# Reshaping a minibinder against a Desulfosporinus death on curing protein

The target was the death on curing protein from Desulfosporinus, and the starting design was a 91-residue minibinder.

Target sequence: MSRFQKKRFNNLLPREILDFHDKLIARHGGAKGHYTDSLGKAESIVAQFHYASSRYKAVEALAAYLMYLIIKGHIFPDGNKRTGLLSGMVFLNINGFHLHANEKELELFAINVADSDSQLKDMIISRMKKWIGARLKRA

Starting design: QNYEKVWKALYKAYNALRNSDGKEKTYTITFTNDNGNKFTFTITVPPDDDDDDDDDDYDSAFSAIITAFAELVYYAVFESDDDDDDRWKKL

In silico complex, binder last:
């Protein structure tokens, strides 16, 4: 999945998600480190996301899906909520949008996603999509 | 500088890298966060001359831009003031 190929949306690499996590932990604290399989989990999430990116037309739907996969995916011992938020926001940025929300709104959003019932995945992603879409600004 | 101005500059550099016209271009982007800290990103879009080295230059430039976006979001959104610093640790 080369960045040099033409695609409907610009995407993040698995290593970039790991780098985001490491930066967040270094700056805000929390338990450092990865699981043995953190890279493999990130690769699986990015593969699922890239497959989905060929089927969705709405950028906020893709951002919601990416954030959901990272927040619920337990990629890391700590920082999954923060990493999910940062990853989704950078994904929007590289696609010409930014999410206009303050820290308190983002905290509650991430907590609600993390605490959500995993059996309600499609409903939760749909609600995330609407929440993001209402706060989306274009360049 | 505010978040939106810096973000637009980074997005312009990112699009220039994706749609290279074969000329080398250098972007220097500086922003100052609400705490007064300054951050400068220098991004060079390599020339498109069919040299074998171009792929490594492109990957490095993309990585620099992605890092700059992450730093922008971090310092505009995730950097807490003194009273809110513990909130992000709980996430």
């Amino acid at each position: 999945m080369s960045r040099f190929q033409k695609k409907r949306f610009n995407n993040l690499l698995p290593r970039e998600i790991l780098d985001f996590h490491d930066k967040l932990i270094a700056r805000h604290g929390g338990a450092k480190g990865h699981y043995t399989d953190s890279l493999g989990k990130a690769e699986s999430i990015v593969a699922q996301f890239h497959y989905a990116s060929s089927r969705y037309k709405a950028v906020e739907a893709l951002a919601a899906y990416l954030m959901y996969l990272i927040i619920k995916g337990h990629i890391f011992p700590d920082g999954n909520k923060r990493t999910g938020l940062l990853s989704g926001m950078v994904f929007l940025n590289i696609n010409g949008f930014h999410l206009h929300a303050n820290e308190k709104e983002l905290e509650l959003f991430a907590i609600n996603v993390a605490d959500s019932d995993s059996q309600l995945k499609d409903m939760i992603i749909s609600r995330m999509k609407k929440w993001i879409g209402a706060r989306l600004k274009r360049a | 500088q505010n978040y939106e101005k810096v973000w637009k500059a980074l997005y312009k550099a990112y699009n220039a890298l994706r749609n290279s016209d074969g000329k080398e271009k250098t972007y220097t982007i500086t922003f100052t966060n609400d705490n007064g800290n300054k951050f400068t990103f220098t991004i060079t879009v390599p020339p498109d001359d069919d040299d074998d080295d171009d792929d490594d230059d492109y990957d490095s430039a993309f990585s620099a831009i992605i890092t700059a976006f992450a730093e922008l979001v971090y310092y505009a959104v995730f950097e807490s003031d003194d009273d809110d610093d513990d909130r992000w640790k709980k996430l």

All structures and effects on binding were computed with a structure prediction model, and none was measured.

The binder's first helix laid Trp7 and Tyr11 over the target stretch from Asn93 to His98. Its second helix set Ile66, Phe69, Ala70 and Val73 along a largely hydrophobic target surface formed by Phe20, Leu86, Met89, Val90 and Ile94. In the binder's tail, Trp88 and Leu91 flanked target Arg82.

## Variant 1

V77Y + F78D + R87L was likely beneficial for binding relative to the starting design. At the end of the second helix, Tyr77 kept valine's contacts with target Met89 and Leu106, reached Asn102 and Glu103, and hydrogen-bonded to the Ala101 backbone. Binder Asp78 gave up phenylalanine's packing, but binder Trp88 took over target Leu24 and Leu86. Leu87 traded salt bridges to target Glu103 and Glu107 for contact with Leu106. The added packing may have outweighed the lost charge pairs, and this variant became the current lead.

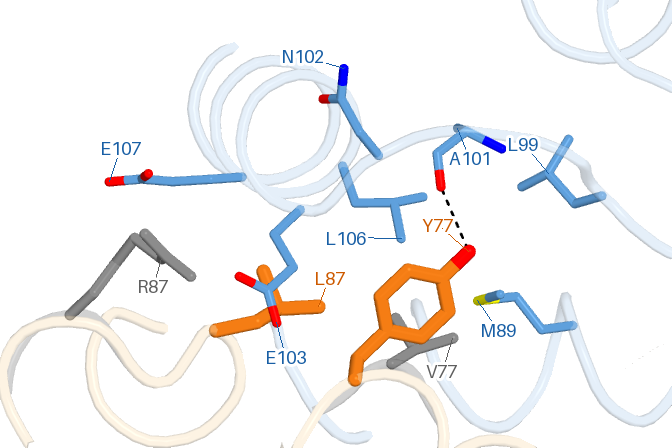
V77Y and R87L near target Met89, Ala101, Glu103 and Leu106, with old side chains gray, new ones orange and target residues blue. The close-ups each come from a single predicted structure, whose polar contacts are dashed; the description keeps to bonds found in a majority of the models.

## Variant 2

Our calculations indicated that Y74F + Y77F + L91I disfavored complex formation compared with the current lead. Removing the two tyrosine hydroxyls erased hydrogen bonds to target His28 and the Ala101 backbone, a plausible cost. In the tail, Ile91 bonded to the backbone of target Lys81 but no longer reached Ala110. The swaps were dropped.

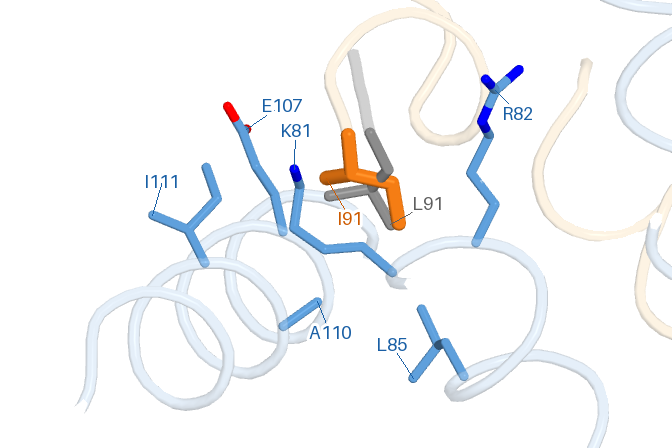
L91I beside target Lys81, Arg82, Ala110 and Ile111.

## Variant 3

Were the current lead to take on W7L + Y74F + W88T, the predicted result would be a large loss of binding. Leu7 covered less of the target than tryptophan had, and Phe74 lacked the bond to target His28. Thr88 was too short to reach target Leu24, Leu85 and Leu86, which may have left an important hydrophobic patch uncovered. None was kept.

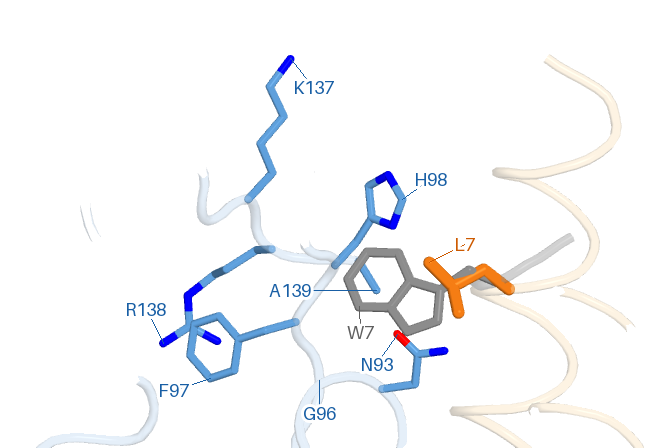
W7L near target Asn93, Phe97, His98 and Ala139.

## Variant 4

Our model estimated that Y11N + Y77L + D78E diminished binding. Asn11 only grazed the target surface around Ile94 and Gly96, where the tyrosine ring had rested. Leu77 retained target Met89 and Leu106 but lost the Ala101 hydrogen bond, while binder Glu78 stayed peripheral. The missing tyrosines seemed the likelier cause, and the current lead stood.

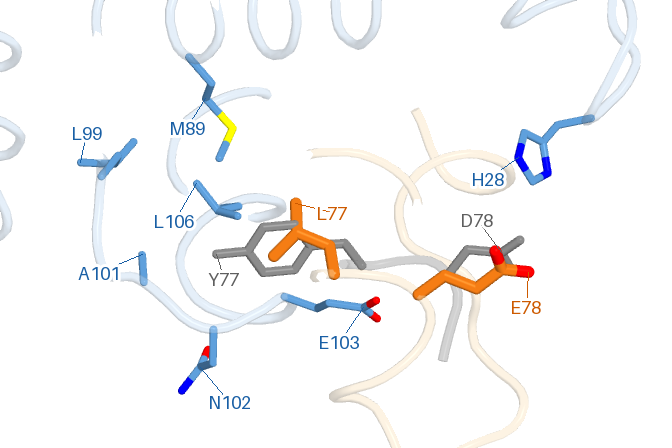
Y77L and D78E with target His28, Met89, Ala101, Glu103 and Leu106.

## Variant 5

Swapping in W7Y + L17A + K90L was expected to weaken binding. Tyr7 hydrogen-bonded to the target backbone at Asn93, Gly96 and Phe97, but left His98 and Arg138. Leu90, being uncharged, forfeited lysine's salt bridge to target Glu107, and binder position 17 made no lasting contact either way. The extra hydrogen bonds apparently did not compensate, so the variant was set aside.

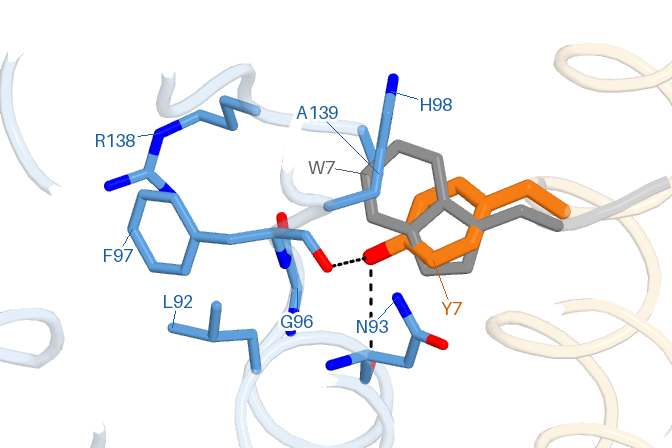
W7Y beside target Asn93, Gly96, Phe97 and His98.

## Variant 6

The bottom line on Y14F + F69Y + L91E was much poorer predicted binding. The binder shifted on the target. Phe14 lost target Asn10, and Tyr69 exchanged packing on Ile94 for a hydrogen bond to Asn93. Glu91 formed a salt bridge with target Arg82, but abandoned Ala110 and Ile111 and approached the like charge of target Asp78. A carboxylate probably suited leucine's site poorly. The current lead stayed.

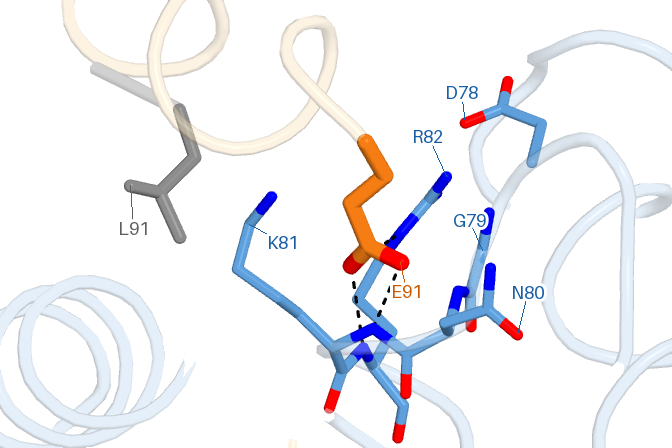
L91E near target Asp78, Lys81 and Arg82, with the old binder laid onto the new pose.

## Variant 7

S63N + D86E + K90R was likely neutral for binding. Binder Glu86 preserved the hydrogen bond to target His28, while Arg90 kept the salt bridge to target Glu107 and added one to Glu103. Asn63 merely brushed target Asp19. These conservative swaps largely reproduced existing chemistry and were not adopted.

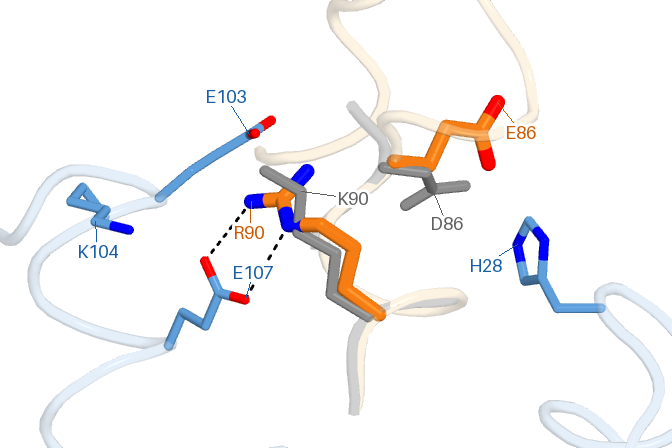
K90R and D86E with target His28, Glu103 and Glu107.

## Variant 8

Our calculations indicated that N15Q + N37E + V73I favored complex formation. Binder positions 15 and 37 had no steady hold on the target before or after. Ile73, in the second helix, kept target Leu86 and Met89 and also reached Val90. Its extra carbon may have filled a hydrophobic gap, though that swap was not tested alone. This became the current lead.

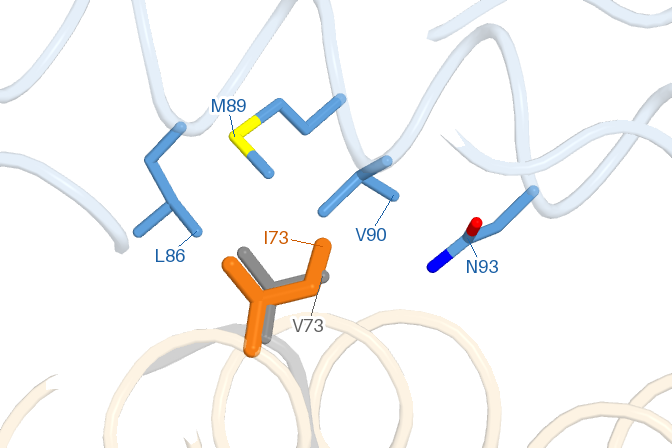
V73I against target Leu86, Met89 and Val90.

## Variant 9

With D59H + I73F + L87W, the predicted result was a severe loss of binding. Phe73 extended to target Asn93 and His98, while Trp87 lost target Glu107 and a backbone hydrogen bond to Glu103. His59 stayed off the interface. Binder Tyr3 and Tyr74 also lost hydrogen bonds, suggesting that the bulky rings disturbed the fit. All were discarded.

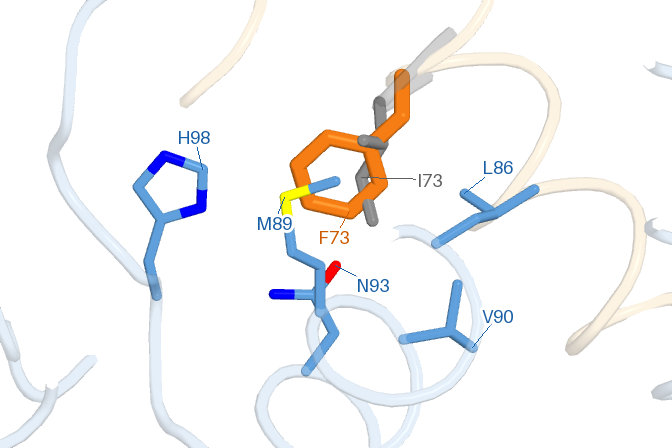
I73F among target Leu86, Met89, Val90, Asn93 and His98.

## Variant 10

Our model estimated that Y11E + A70V + L91D greatly diminished binding. It could not place the binder reliably, so new contacts could not be read. Acids had replaced the side chains packing on target Ile94 and Ile111, and valine added bulk where alanine met target Phe20 and Leu86. Any of these could have contributed, and the current lead remained.

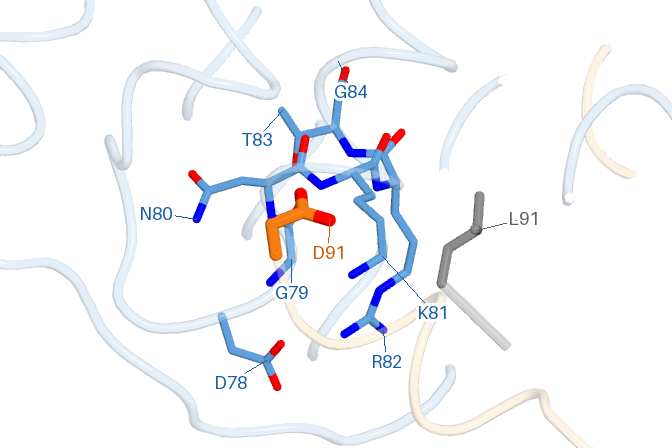
L91D near target Asp78, Lys81 and Arg82, with the variant laid onto the earlier design's pose.

## Variant 11

Swapping in A70R + D78S + L91E was expected to leave a far weaker binder. Again the binding position was uncertain. Arg70 put a long, charged side chain where alanine had faced hydrophobic target residues, and Glu91 removed the tail's leucine. Both seemed riskier than changing binder Asp78, which had bonded to target His28. Nothing carried forward.

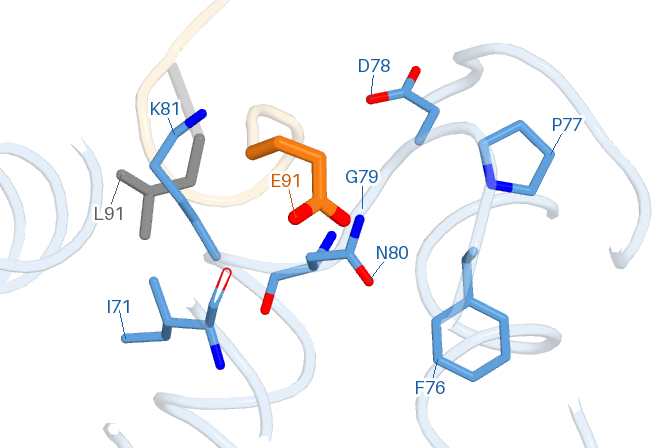
L91E near target Asp78, Asn80 and Lys81, with the variant laid onto the earlier design's pose.

## Variant 12

The bottom line on W7M + E71D + L87M was improved predicted binding. Met7 touched target Asn93, His98 and Ala139, just as Leu7 had in variant 3, so tryptophan's wider footprint was dispensable. Asp71 kept the salt bridge to target Arg27. Met87 retained leucine's packing from target Leu85 to Glu107, without the backbone hydrogen bond. The contacts did not explain the gain, but this became the current lead.

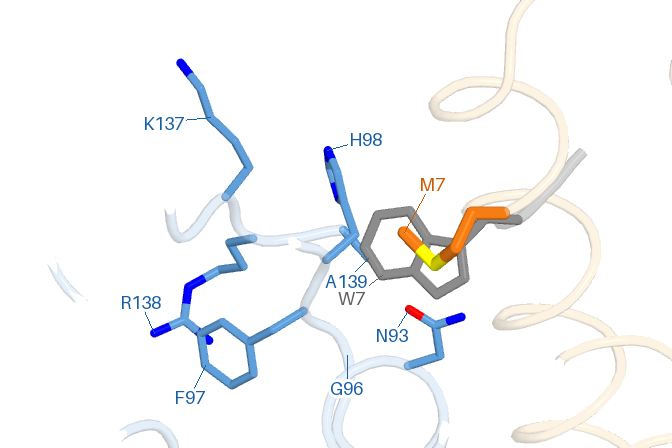
W7M near target Asn93, His98 and Ala139.

## Variant 13

I43V + A68I + M87L was likely very detrimental to binding. Leu87 regained the backbone bond to target Glu103 but lost Leu85, and the first helix slipped away from target His98. Binder positions 43 and 68 lay off the interface. Since leucine had served at position 87 in earlier leads, altered packing within the binder may have contributed. The variant was dropped.

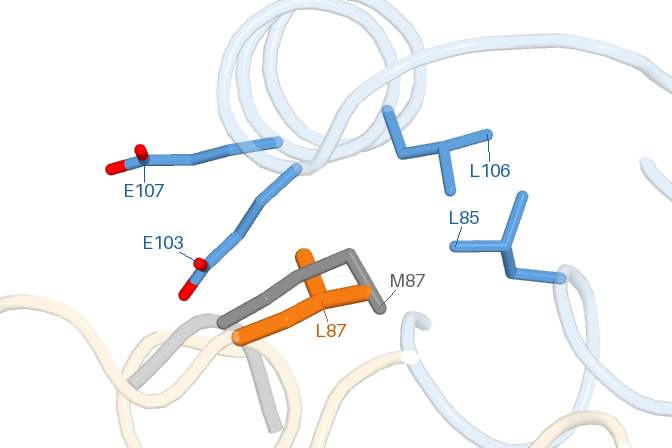
M87L with target Leu85, Glu103, Leu106 and Glu107.

## Variant 14

Our calculations indicated that R18A + S60A + T67S disfavored complex formation. Ala18, in the first helix, lost arginine's hydrogen bond and packing with target Asn10. Ser67 gained a hydrogen bond to target Lys23, which threonine had only skimmed, and Ala60 made no steady contact. The trade appeared unprofitable, and the current lead held.

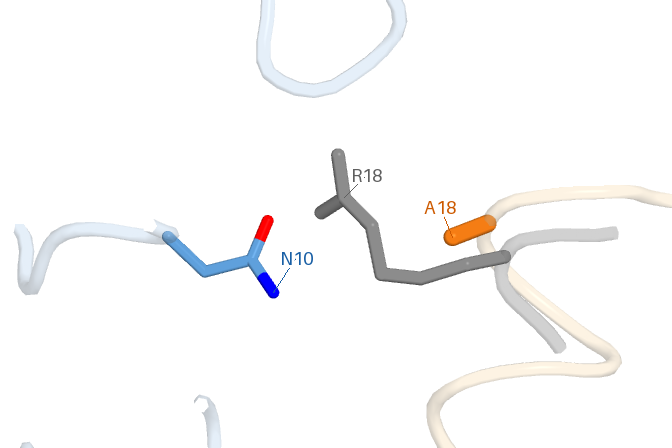
R18A beside target Asn10.

## Variant 15

Were the current lead to take on T28S + S63T + T67S, a loss of binding would be expected. Ser67 again bonded to target Lys23, while binder positions 28 and 63 stayed clear of the target. The contacts offered no explanation, though this decline with Arg18 intact cautioned against blaming the previous one solely on R18A. None was retained.

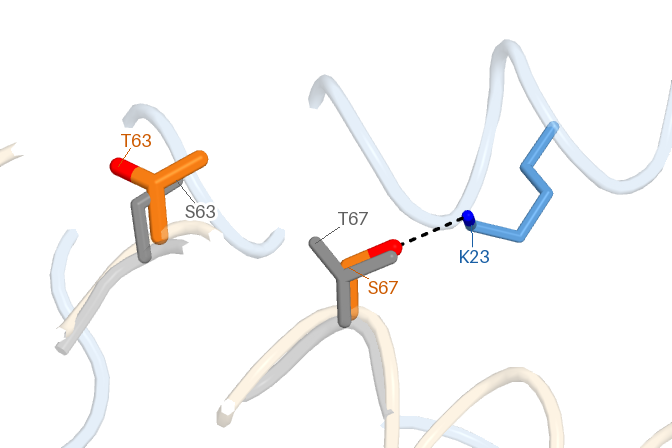
T67S and S63T with target Lys23.

## Variant 16

Our model estimated that Y11R + S63T + M87L sharply diminished binding. Arg11 hydrogen-bonded to target Asn93 but gave up tyrosine's packing across Ile94, Asn95 and Gly96, and binder Met7 lost target His98 and Ala139. Leu87 matched methionine's contacts, and Thr63 only grazed target Arg15 and Glu16. A loosened first helix was a plausible cause. The current lead stayed.

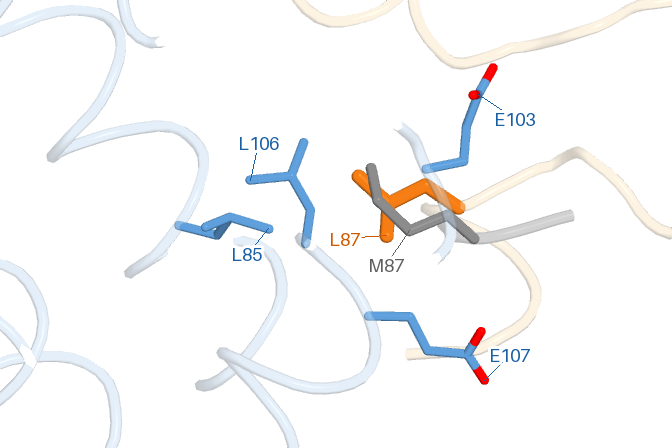
M87L against target Leu85, Glu103, Leu106 and Glu107.

## Variant 17

Swapping in D78Y + W88Q + L91D was predicted to leave a much weaker binder. The pose changed, and neither Gln88 nor Asp91 held on to the target. Tyr78 packed on target Leu24 and His28, part of tryptophan's former site, but apparently could not replace the tail's hydrophobic anchors. The swaps were discarded.

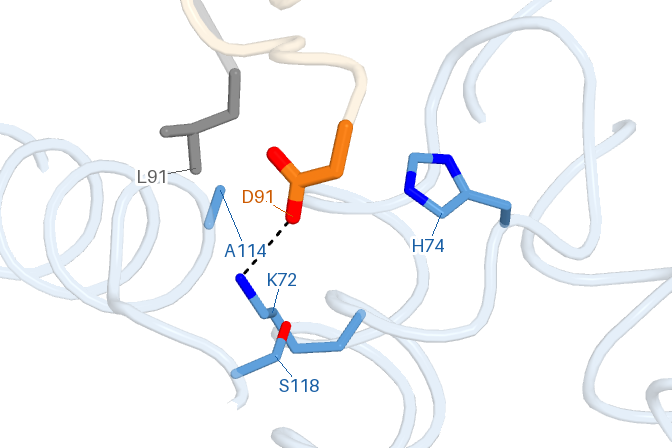
L91D with target Lys72, His74, Ala114 and Ser118, with the old binder laid onto the new pose.

## Variant 18

The bottom line on Y11L + R18Y + D71E was poorer predicted binding. Leu11 kept target Ile94 but missed Asn95 and Gly96, again suggesting that a broad ring suited this surface. Tyr18 left target Asn10 for Phe4 and the Gln5 backbone, while Glu71 preserved the salt bridge to target Arg27. The current lead was unchanged.

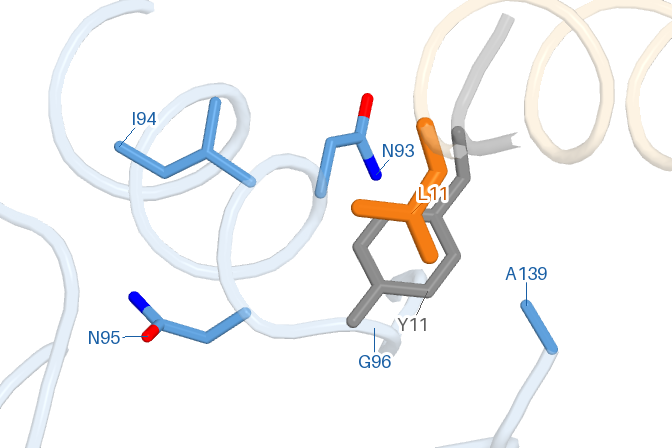
Y11L beside target Ile94, Asn95 and Gly96.

## The final design and what the target wanted

Variant 12 was the best overall, carrying W7M + N15Q + N37E + E71D + V73I + V77Y + F78D + R87M. Its predicted binding was far better than the starting design's, with a confidently modelled interface.

Final design: QNYEKVMKALYKAYQALRNSDGKEKTYTITFTNDNGEKFTFTITVPPDDDDDDDDDDYDSAFSAIITAFADLIYYAYDESDDDDDDMWKKL

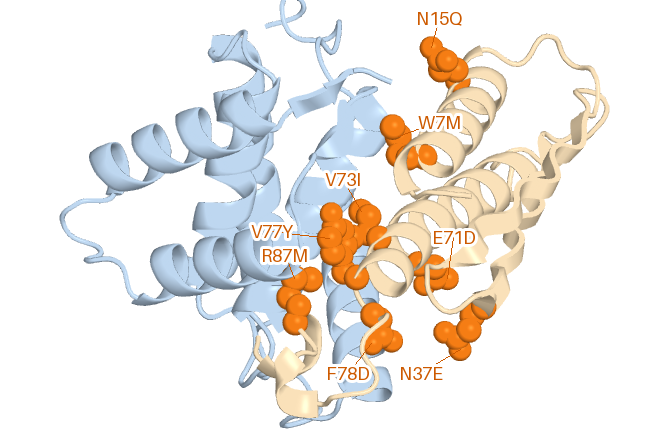
The final complex, with the target pale blue, the binder pale orange and side chains differing from the start as orange spheres.

Because swaps always came in groups, each positional preference remained an inference. In the first helix, the predictions favored Tyr11 over target Ile94 to Gly96, with Met7 sufficient near target His98. In the second, they favored a small Ala70 and a medium-sized Ile73 against the hydrophobic surface around target Leu86. They also favored Tyr74 and Tyr77, hydrogen-bonded to target His28 and Ala101, and an acid at position 71 facing target Arg27.

In the tail, the predictions favored hydrophobic side chains: Met87 on target Leu106, Trp88 across target Leu24, Arg82 and Leu86, and Leu91 against target Ala110 and Ile111. Either lysine or arginine at position 90 could pair with target Glu107.

The swaps to avoid, by these predictions, were acids at binder position 91, smaller polar residues at 88, added bulk at 70, aromatic rings at 73 and 87, and replacements for Tyr11. New hydrogen bonds or salt bridges did not rescue variants that surrendered packing at positions 11, 88 or 91.